# A nanobody against the helical face of a plasmid stabilization protein

A glutamate projects from one helix of a plasmid stabilization protein from *Asticcacaulis*, setting a negative charge beside a stretch of leucines and alanines. This surface was the target for a nanobody whose side chains were swapped in successive variants. All structures and outcomes described here came from computation, and none was measured.

Target sequence: MMVFITRQALADLEDIADFIAQDSPVQAVRFALELKGFCLGLGDRPRGYAQIEGLGEFRRAPYGNYSVFYRLAGADLRISRILHSARLVNADILTD

Starting nanobody: EVQLVESGGGLVQAGGSLRLSCVASGITDRSPIQAWYRQPPGNERDWVATILRRRTAYADSVKGRFTVSRDNAKNTLYLQMNSLEPEDTATYYCWDFYDDIWGQGTLVTVSS

Folding the sequences together gives this model.
Amino acid sequence: MMVFITRQALADLEDIADFIAQDSPVQAVRFALELKGFCLGLGDRPRGYAQIEGLGEFRRAPYGNYSVFYRLAGADLRISRILHSARLVNADILTD
Amino acid sequence: EVQLVESGGGLVQAGGSLRLSCVASGITDRSPIQAWYRQPPGNERDWVATILRRRTAYADSVKGRFTVSRDNAKNTLYLQMNSLEPEDTATYYCWDFYDDIWGQGTLVTVSS
């Protein structure tokens, strides 16, 4: 499936990179590129992760300390948010 | 679509300075993550410098000599290169994280 990374998910990637860059700017860029590549790779197995109970059609793919939230929309896989795994999530935060 | 165009390359003697520019055109939300890479003749493309929303990062080989900056009003990324060495000879490319695109490159030649 074609993967579309939403504007909000790209902003999440940039925020993650800024956070890591406090300690290591080199690692920040490397991690952001790896995480973006992981997101793009979800298109190979769109249903590889289960739907989240109570959050409609959203699915969660873990990557390190982060969770990639996505949904299937027609022919596309849409990356909605990329959040730290300890963060509490609800439908409002995923639909932005 | 978004296009990146590098400029400012040329021939310079060792110890000299150049300022590279990378102008972005087209409709986009510009990512705060942008970078410079370089490809020495006959070699692989190497990372040079990255600018993030609040930070910059440099390869060890250029640290203290190169400075990355940007002017968002002009959609332009800069690379100030000082104390140039012959080993800095390469084609320099800009890169944008959001669109994952490259410019065409600008050649820098540093003579001894």

Residues are numbered sequentially along each chain, without an antibody numbering scheme. Every swap was made in the binder, and each variant was compared with the template, the best design up to that point.

At the start, CDR1 faced target R7 and E14. CDR2 ran from the target's acidic D15 and D18 to its nonpolar P25 and V29, with framework W47 against target V26. CDR3 covered target L10, L13, A32, L33 and K36.

## The CDR3 and CDR2 contacts

With F97W, the binder was predicted to hold the target about as tightly as before. The phenylalanine had lain against target L13, A32, L33 and K36. Tryptophan exchanged A32 for L10 and kept the backbone hydrogen bond to K36, suggesting that either ring could cover this greasy patch. The template kept F97.

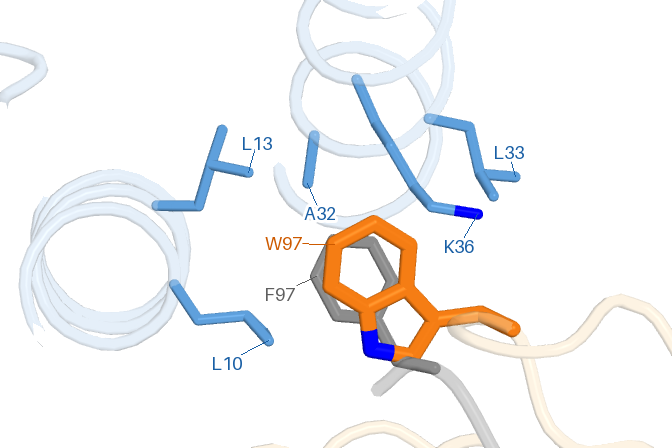
F97W beside target L10, L13, A32, L33 and K36, with the old side chain gray, the new one orange and target residues blue. Dashes in these pictures mark polar contacts in a single prediction; the discussion ignores those that don't recur across predictions.

For L52Y, R53L and F97M, the prediction was weaker binding. Tyrosine reached well beyond the leucine's contact with target A17, but L53 could not form the arginine's salt bridges to target D15 and D18, which binder R54 and R55 took over. Methionine packed only against target L13. The ring's lost coverage may have outweighed the gains, though the swaps were not separated.

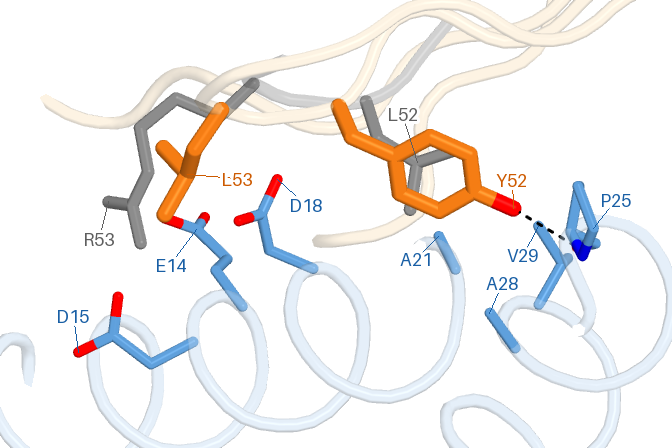
L52Y and R53L near target D15, D18, A21, P25 and V29.

Against the template, A57R with D100L greatly diminished predicted binding. Binder A57 had rested on target P25, while D100 only grazed target K36. The variant had no reliable placement, so crowding of the long arginine against the proline remained a conjecture.

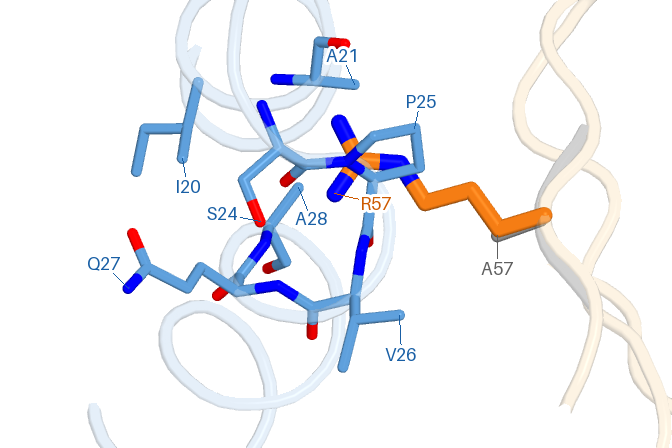
A57R, laid onto the earlier design's pose, near target A21, P25 and V26.

## Around the target's L10, E14 and D18

The expected effect of I33R, T56M and Y98I was weaker binding. Binder I33 and T56 had been at the margins of the interface, whereas Y98 had packed on target L10. The model settled on no arrangement for this variant, leaving the cause unclear.

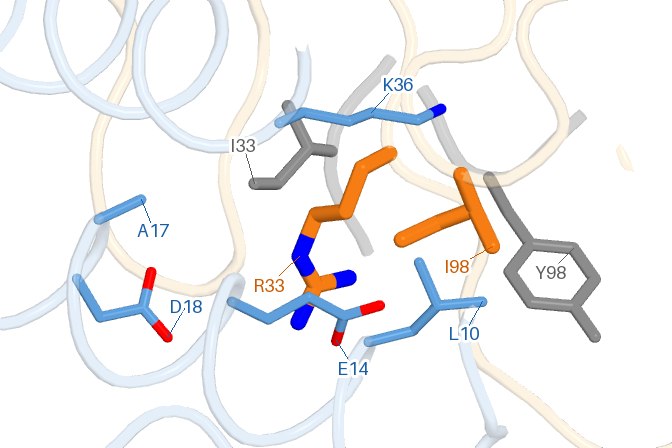
Y98I and I33R near target L10, E14, A17 and D18.

With L52E and Y98F, the binder was predicted to bind far less tightly, and its position was again uncertain. Removing the tyrosine's hydroxyl was chemically modest. Replacing the leucine that touched target A17 with a carboxylate, close to target D18, seemed the likelier problem, although neither swap was tested alone.

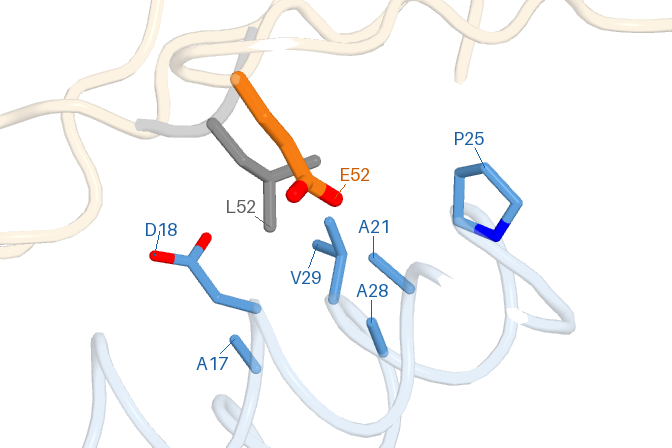
L52E among target A17, D18, A21 and V29.

For D29E and R53Y, the model pointed to poorer binding. The longer acid preserved the salt bridge to target R7. Tyrosine packed on target E14 and D18 but gave up the arginine's salt bridges to D15 and D18. Binder R55 paired with D18 instead, apparently without making up the difference.

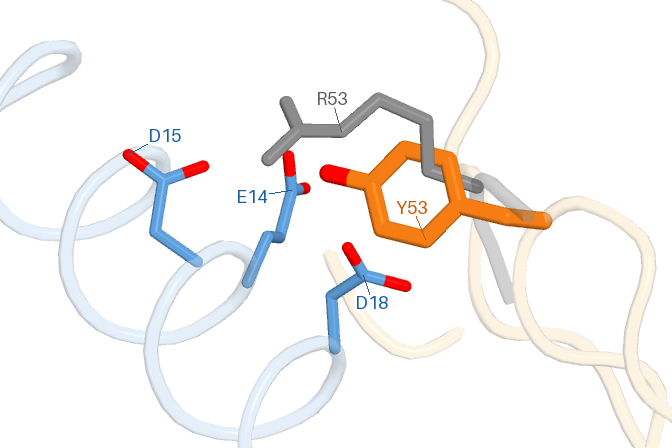
R53Y beside target E14, D15 and D18.

Relative to the template, R53E, R54Q and F97M sharply reduced predicted binding. No dependable complex emerged. The first two swaps removed positive charge facing target D15 and D18, and E53 would be expected to repel those acids. The loss of the F97 ring may also have contributed.

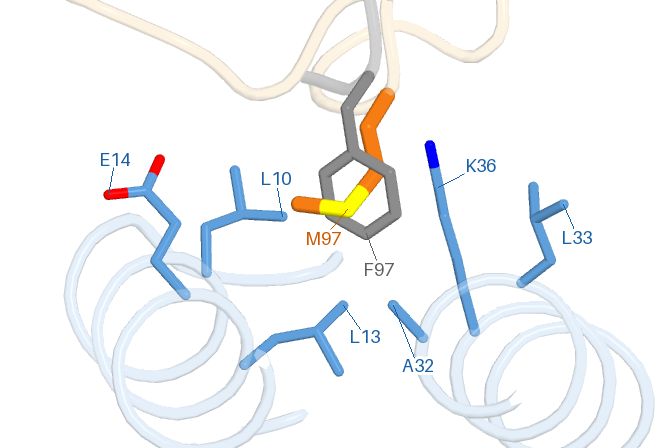
F97M near target L10, L13, A32, L33 and K36.

The computed effect of Y98R was much stronger binding. The tyrosine had packed on target L10. Arginine kept that contact while also packing on target E14 and forming a salt bridge with it. Its nonpolar stem and charged tip plausibly suited a leucine lying beside an acid, enough to offset the nearby positive charge of target R7. This variant became the template.

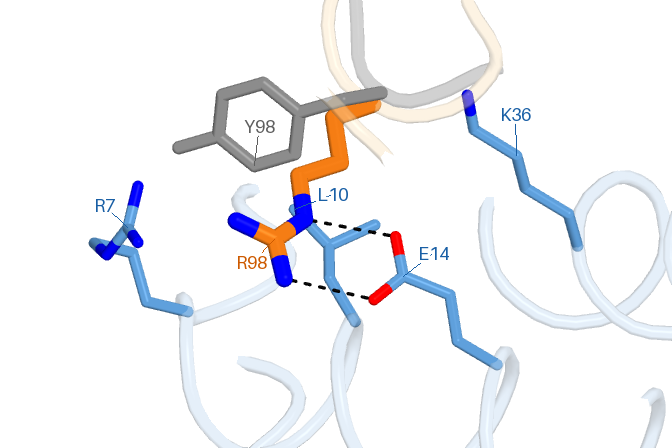
Y98R among target R7, L10, E14 and K36.

## The surface from A21 to V29

With D29F, P32Y and T50Y, the binder was predicted to bind more tightly. F29 surrendered the salt bridge to target R7 and found no lasting partner. Y32 packed on target E14, as the proline had, and added a backbone hydrogen bond to it. Y50 extended the threonine's contact with target V29 to V26, and binder R98 gained a backbone hydrogen bond to target K36. No single swap could be credited, and all three were carried forward.

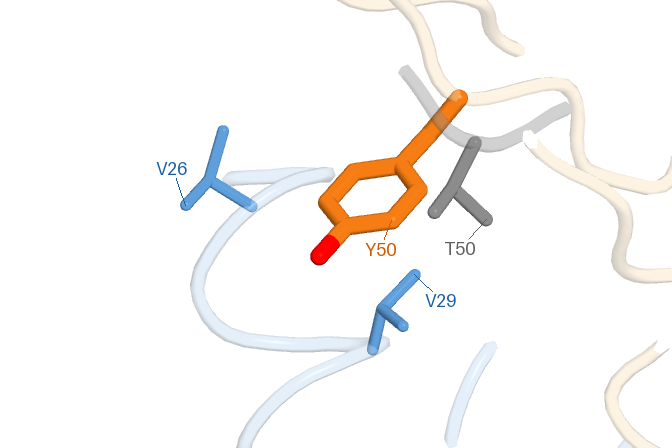
T50Y beside target V26 and V29.

For Y50D and R55N, the prediction was better binding. Aspartate kept the contact with target V29 but lost V26, while asparagine kept target A21 but lost P25. These reduced contacts did not explain the gain. The smaller side chains may have let the loops settle, since binder I33 regained target E14, L52 regained A17, and R53 formed a backbone hydrogen bond to D18. Both swaps entered the template.

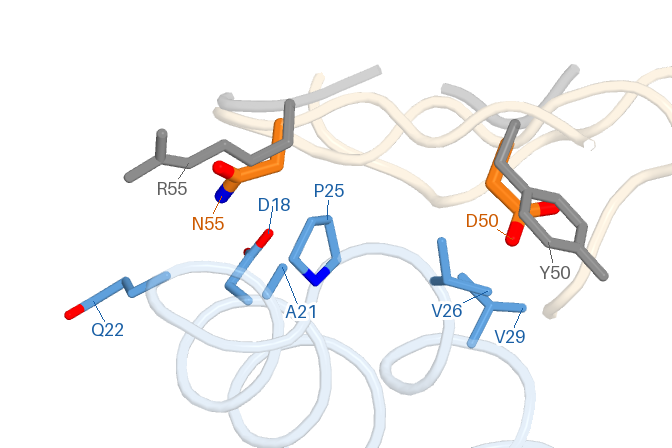
R55N and Y50D near target A21, P25, V26 and V29.

Compared with this template, N55Y, A57M and F97M severely weakened predicted binding. The variant could not be placed with confidence. It added bulk where N55 and A57 had met target A21, P25 and V26, and removed the ring that spanned target L13 to K36. Either change could have disturbed the fit.

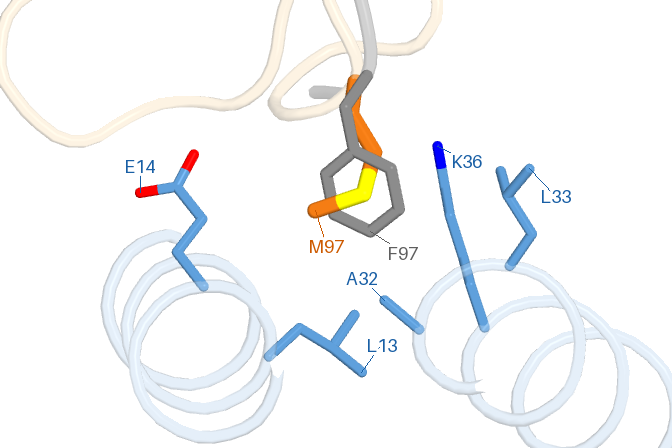
F97M near target L13, E14, A32, L33 and K36.

The modelled effect of N55Y, F97I and D100Q was far weaker binding. Tyrosine added target Q22 and P25 to the contact with A21, and Q100 stayed peripheral. Isoleucine held target A32 and L33 and the backbone bond to K36, but no longer packed on L13, E14 or K36. A short, branched side chain apparently could not span the patch, though it may not have been solely responsible.

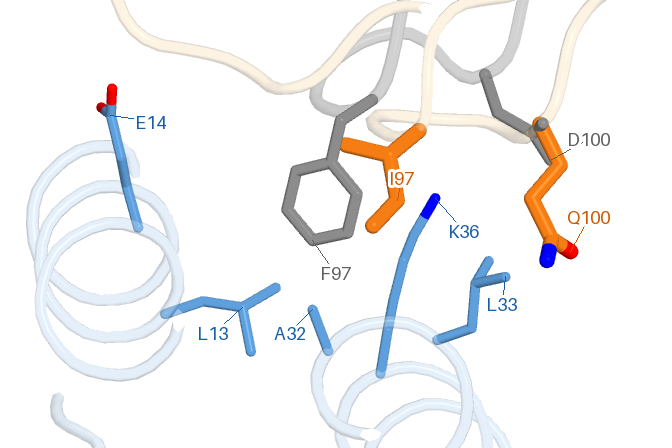
F97I and D100Q near target L13, E14, A32, L33 and K36.

With A57Y alone, the binder was expected to bind much less tightly. Alanine had fitted against target P25 and V26, whereas tyrosine lay on A21 and P25. Neighboring contacts disappeared: binder D50 left target V29, N55 left A21, and R53 lost its backbone bond to D18. The ring probably displaced CDR2, consistent with the poor showing of variants carrying arginine or methionine here.

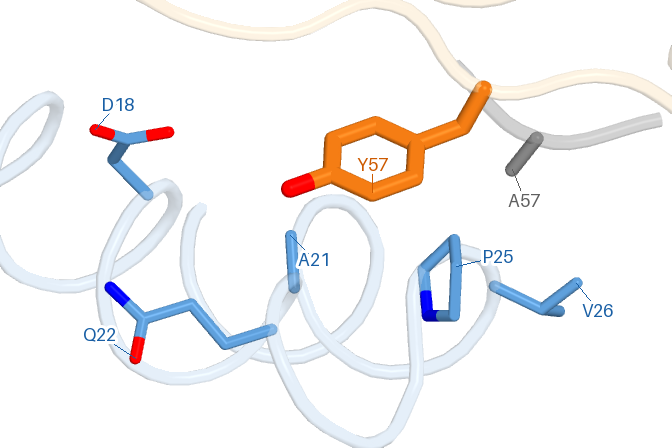
A57Y near target D18, A21, Q22, P25 and V26.

## Across the two helices

For N55E and F97V, the prediction was much poorer binding, with no trustworthy pose. Valine offered little of the phenylalanine's reach across target L13, A32 and L33, and glutamate brought negative charge toward the helix bearing target D18. Both were plausible causes.

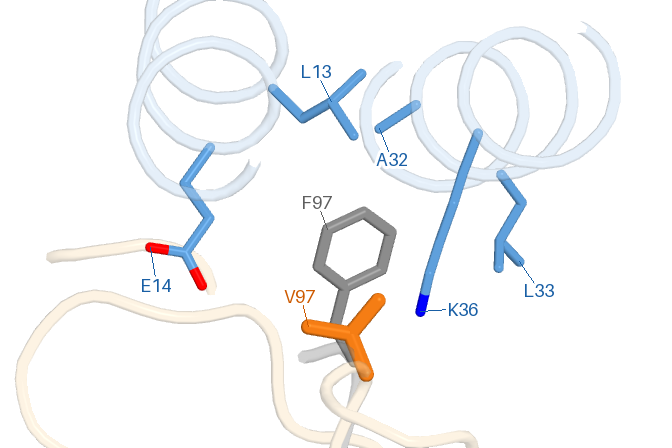
F97V, laid onto the earlier design's pose, near target L13, A32, L33 and K36.

Set against the template, Y32A, D50T and N55Y greatly lowered predicted binding. Local contacts explained little: the new alanine still met target E14, threonine still met V29, and tyrosine added Q22 to A21. However, binder I33 and L52 both lost target V29, and R53 lost its backbone bond to D18, suggesting that the loops had shifted.

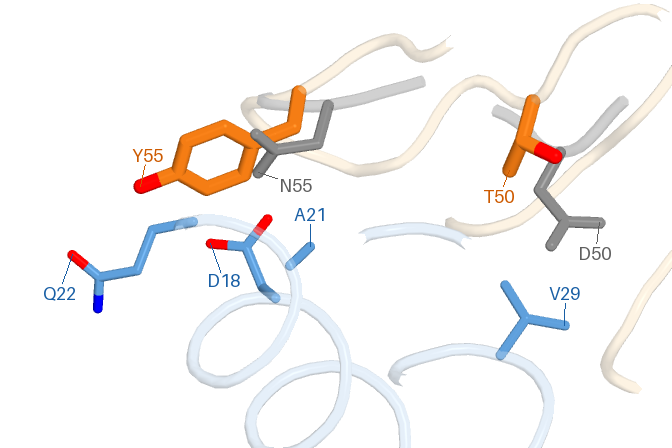
N55Y and D50T near target D18, A21, Q22 and V29.

The predicted effect of I33W was weaker binding. Tryptophan retained the isoleucine's contacts with target E14 and V29 and added A17, A32 and a backbone hydrogen bond to E14. Yet binder Y32 lost target E14, D50 lost V29, and L52 lost A17. The large ring seemed to gain its contacts at its neighbors' expense.

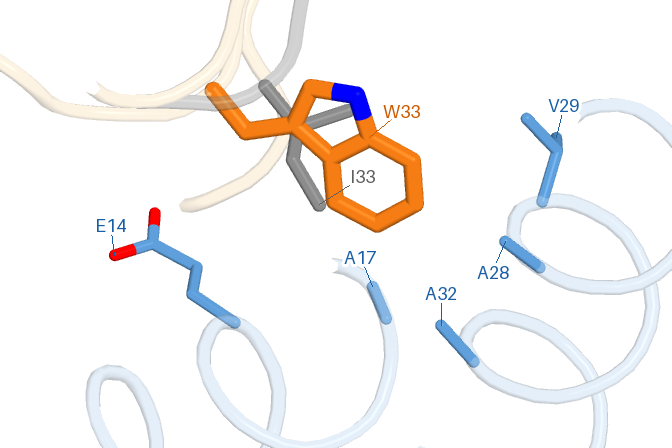
I33W among target E14, A17, A28, V29 and A32.

## What the target asks of a binder

The best design carried D29F, P32Y, T50D, R55N and Y98R. It was predicted to bind far better than the starting nanobody, with a confidently modelled interface.

Final nanobody: EVQLVESGGGLVQAGGSLRLSCVASGITFRSYIQAWYRQPPGNERDWVADILRRNTAYADSVKGRFTVSRDNAKNTLYLQMNSLEPEDTATYYCWDFRDDIWGQGTLVTVSS

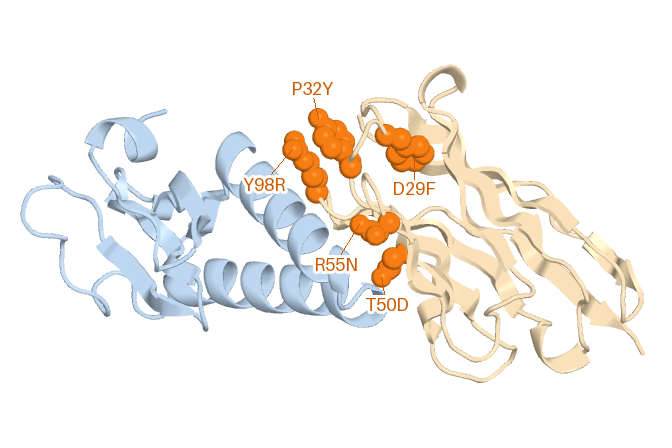
The final complex, with the target pale blue, the binder pale orange and side chains that differ from the start as orange spheres.

The predictions favored an aromatic ring at binder position 97, covering target L13, L33 and K36, and an arginine at 98, lying on L10 and pairing with E14. That arginine was the only swap shown to help on its own. Positive charge at 53, facing target D18, also appeared useful, although it was only ever replaced alongside other swaps.

Along the nonpolar surface, the predictions favored a small residue at binder 57 against target P25 and V26, and medium aliphatic side chains at 33 and 52 around target V29. Binder W47 and W95, never varied, completed the packing. Position 50 accepted quite different side chains, and the salt bridge to target R7 seemed dispensable.

The clearest changes to avoid were bulk at binder 57 and tryptophan at 33. Combined swaps also cautioned against nonaromatic residues at 97, tyrosine at 55, and glutamate at 52, 53 or 55, near the target's acids. On this surface, the models favored side chains that fitted while leaving their neighbors' contacts intact.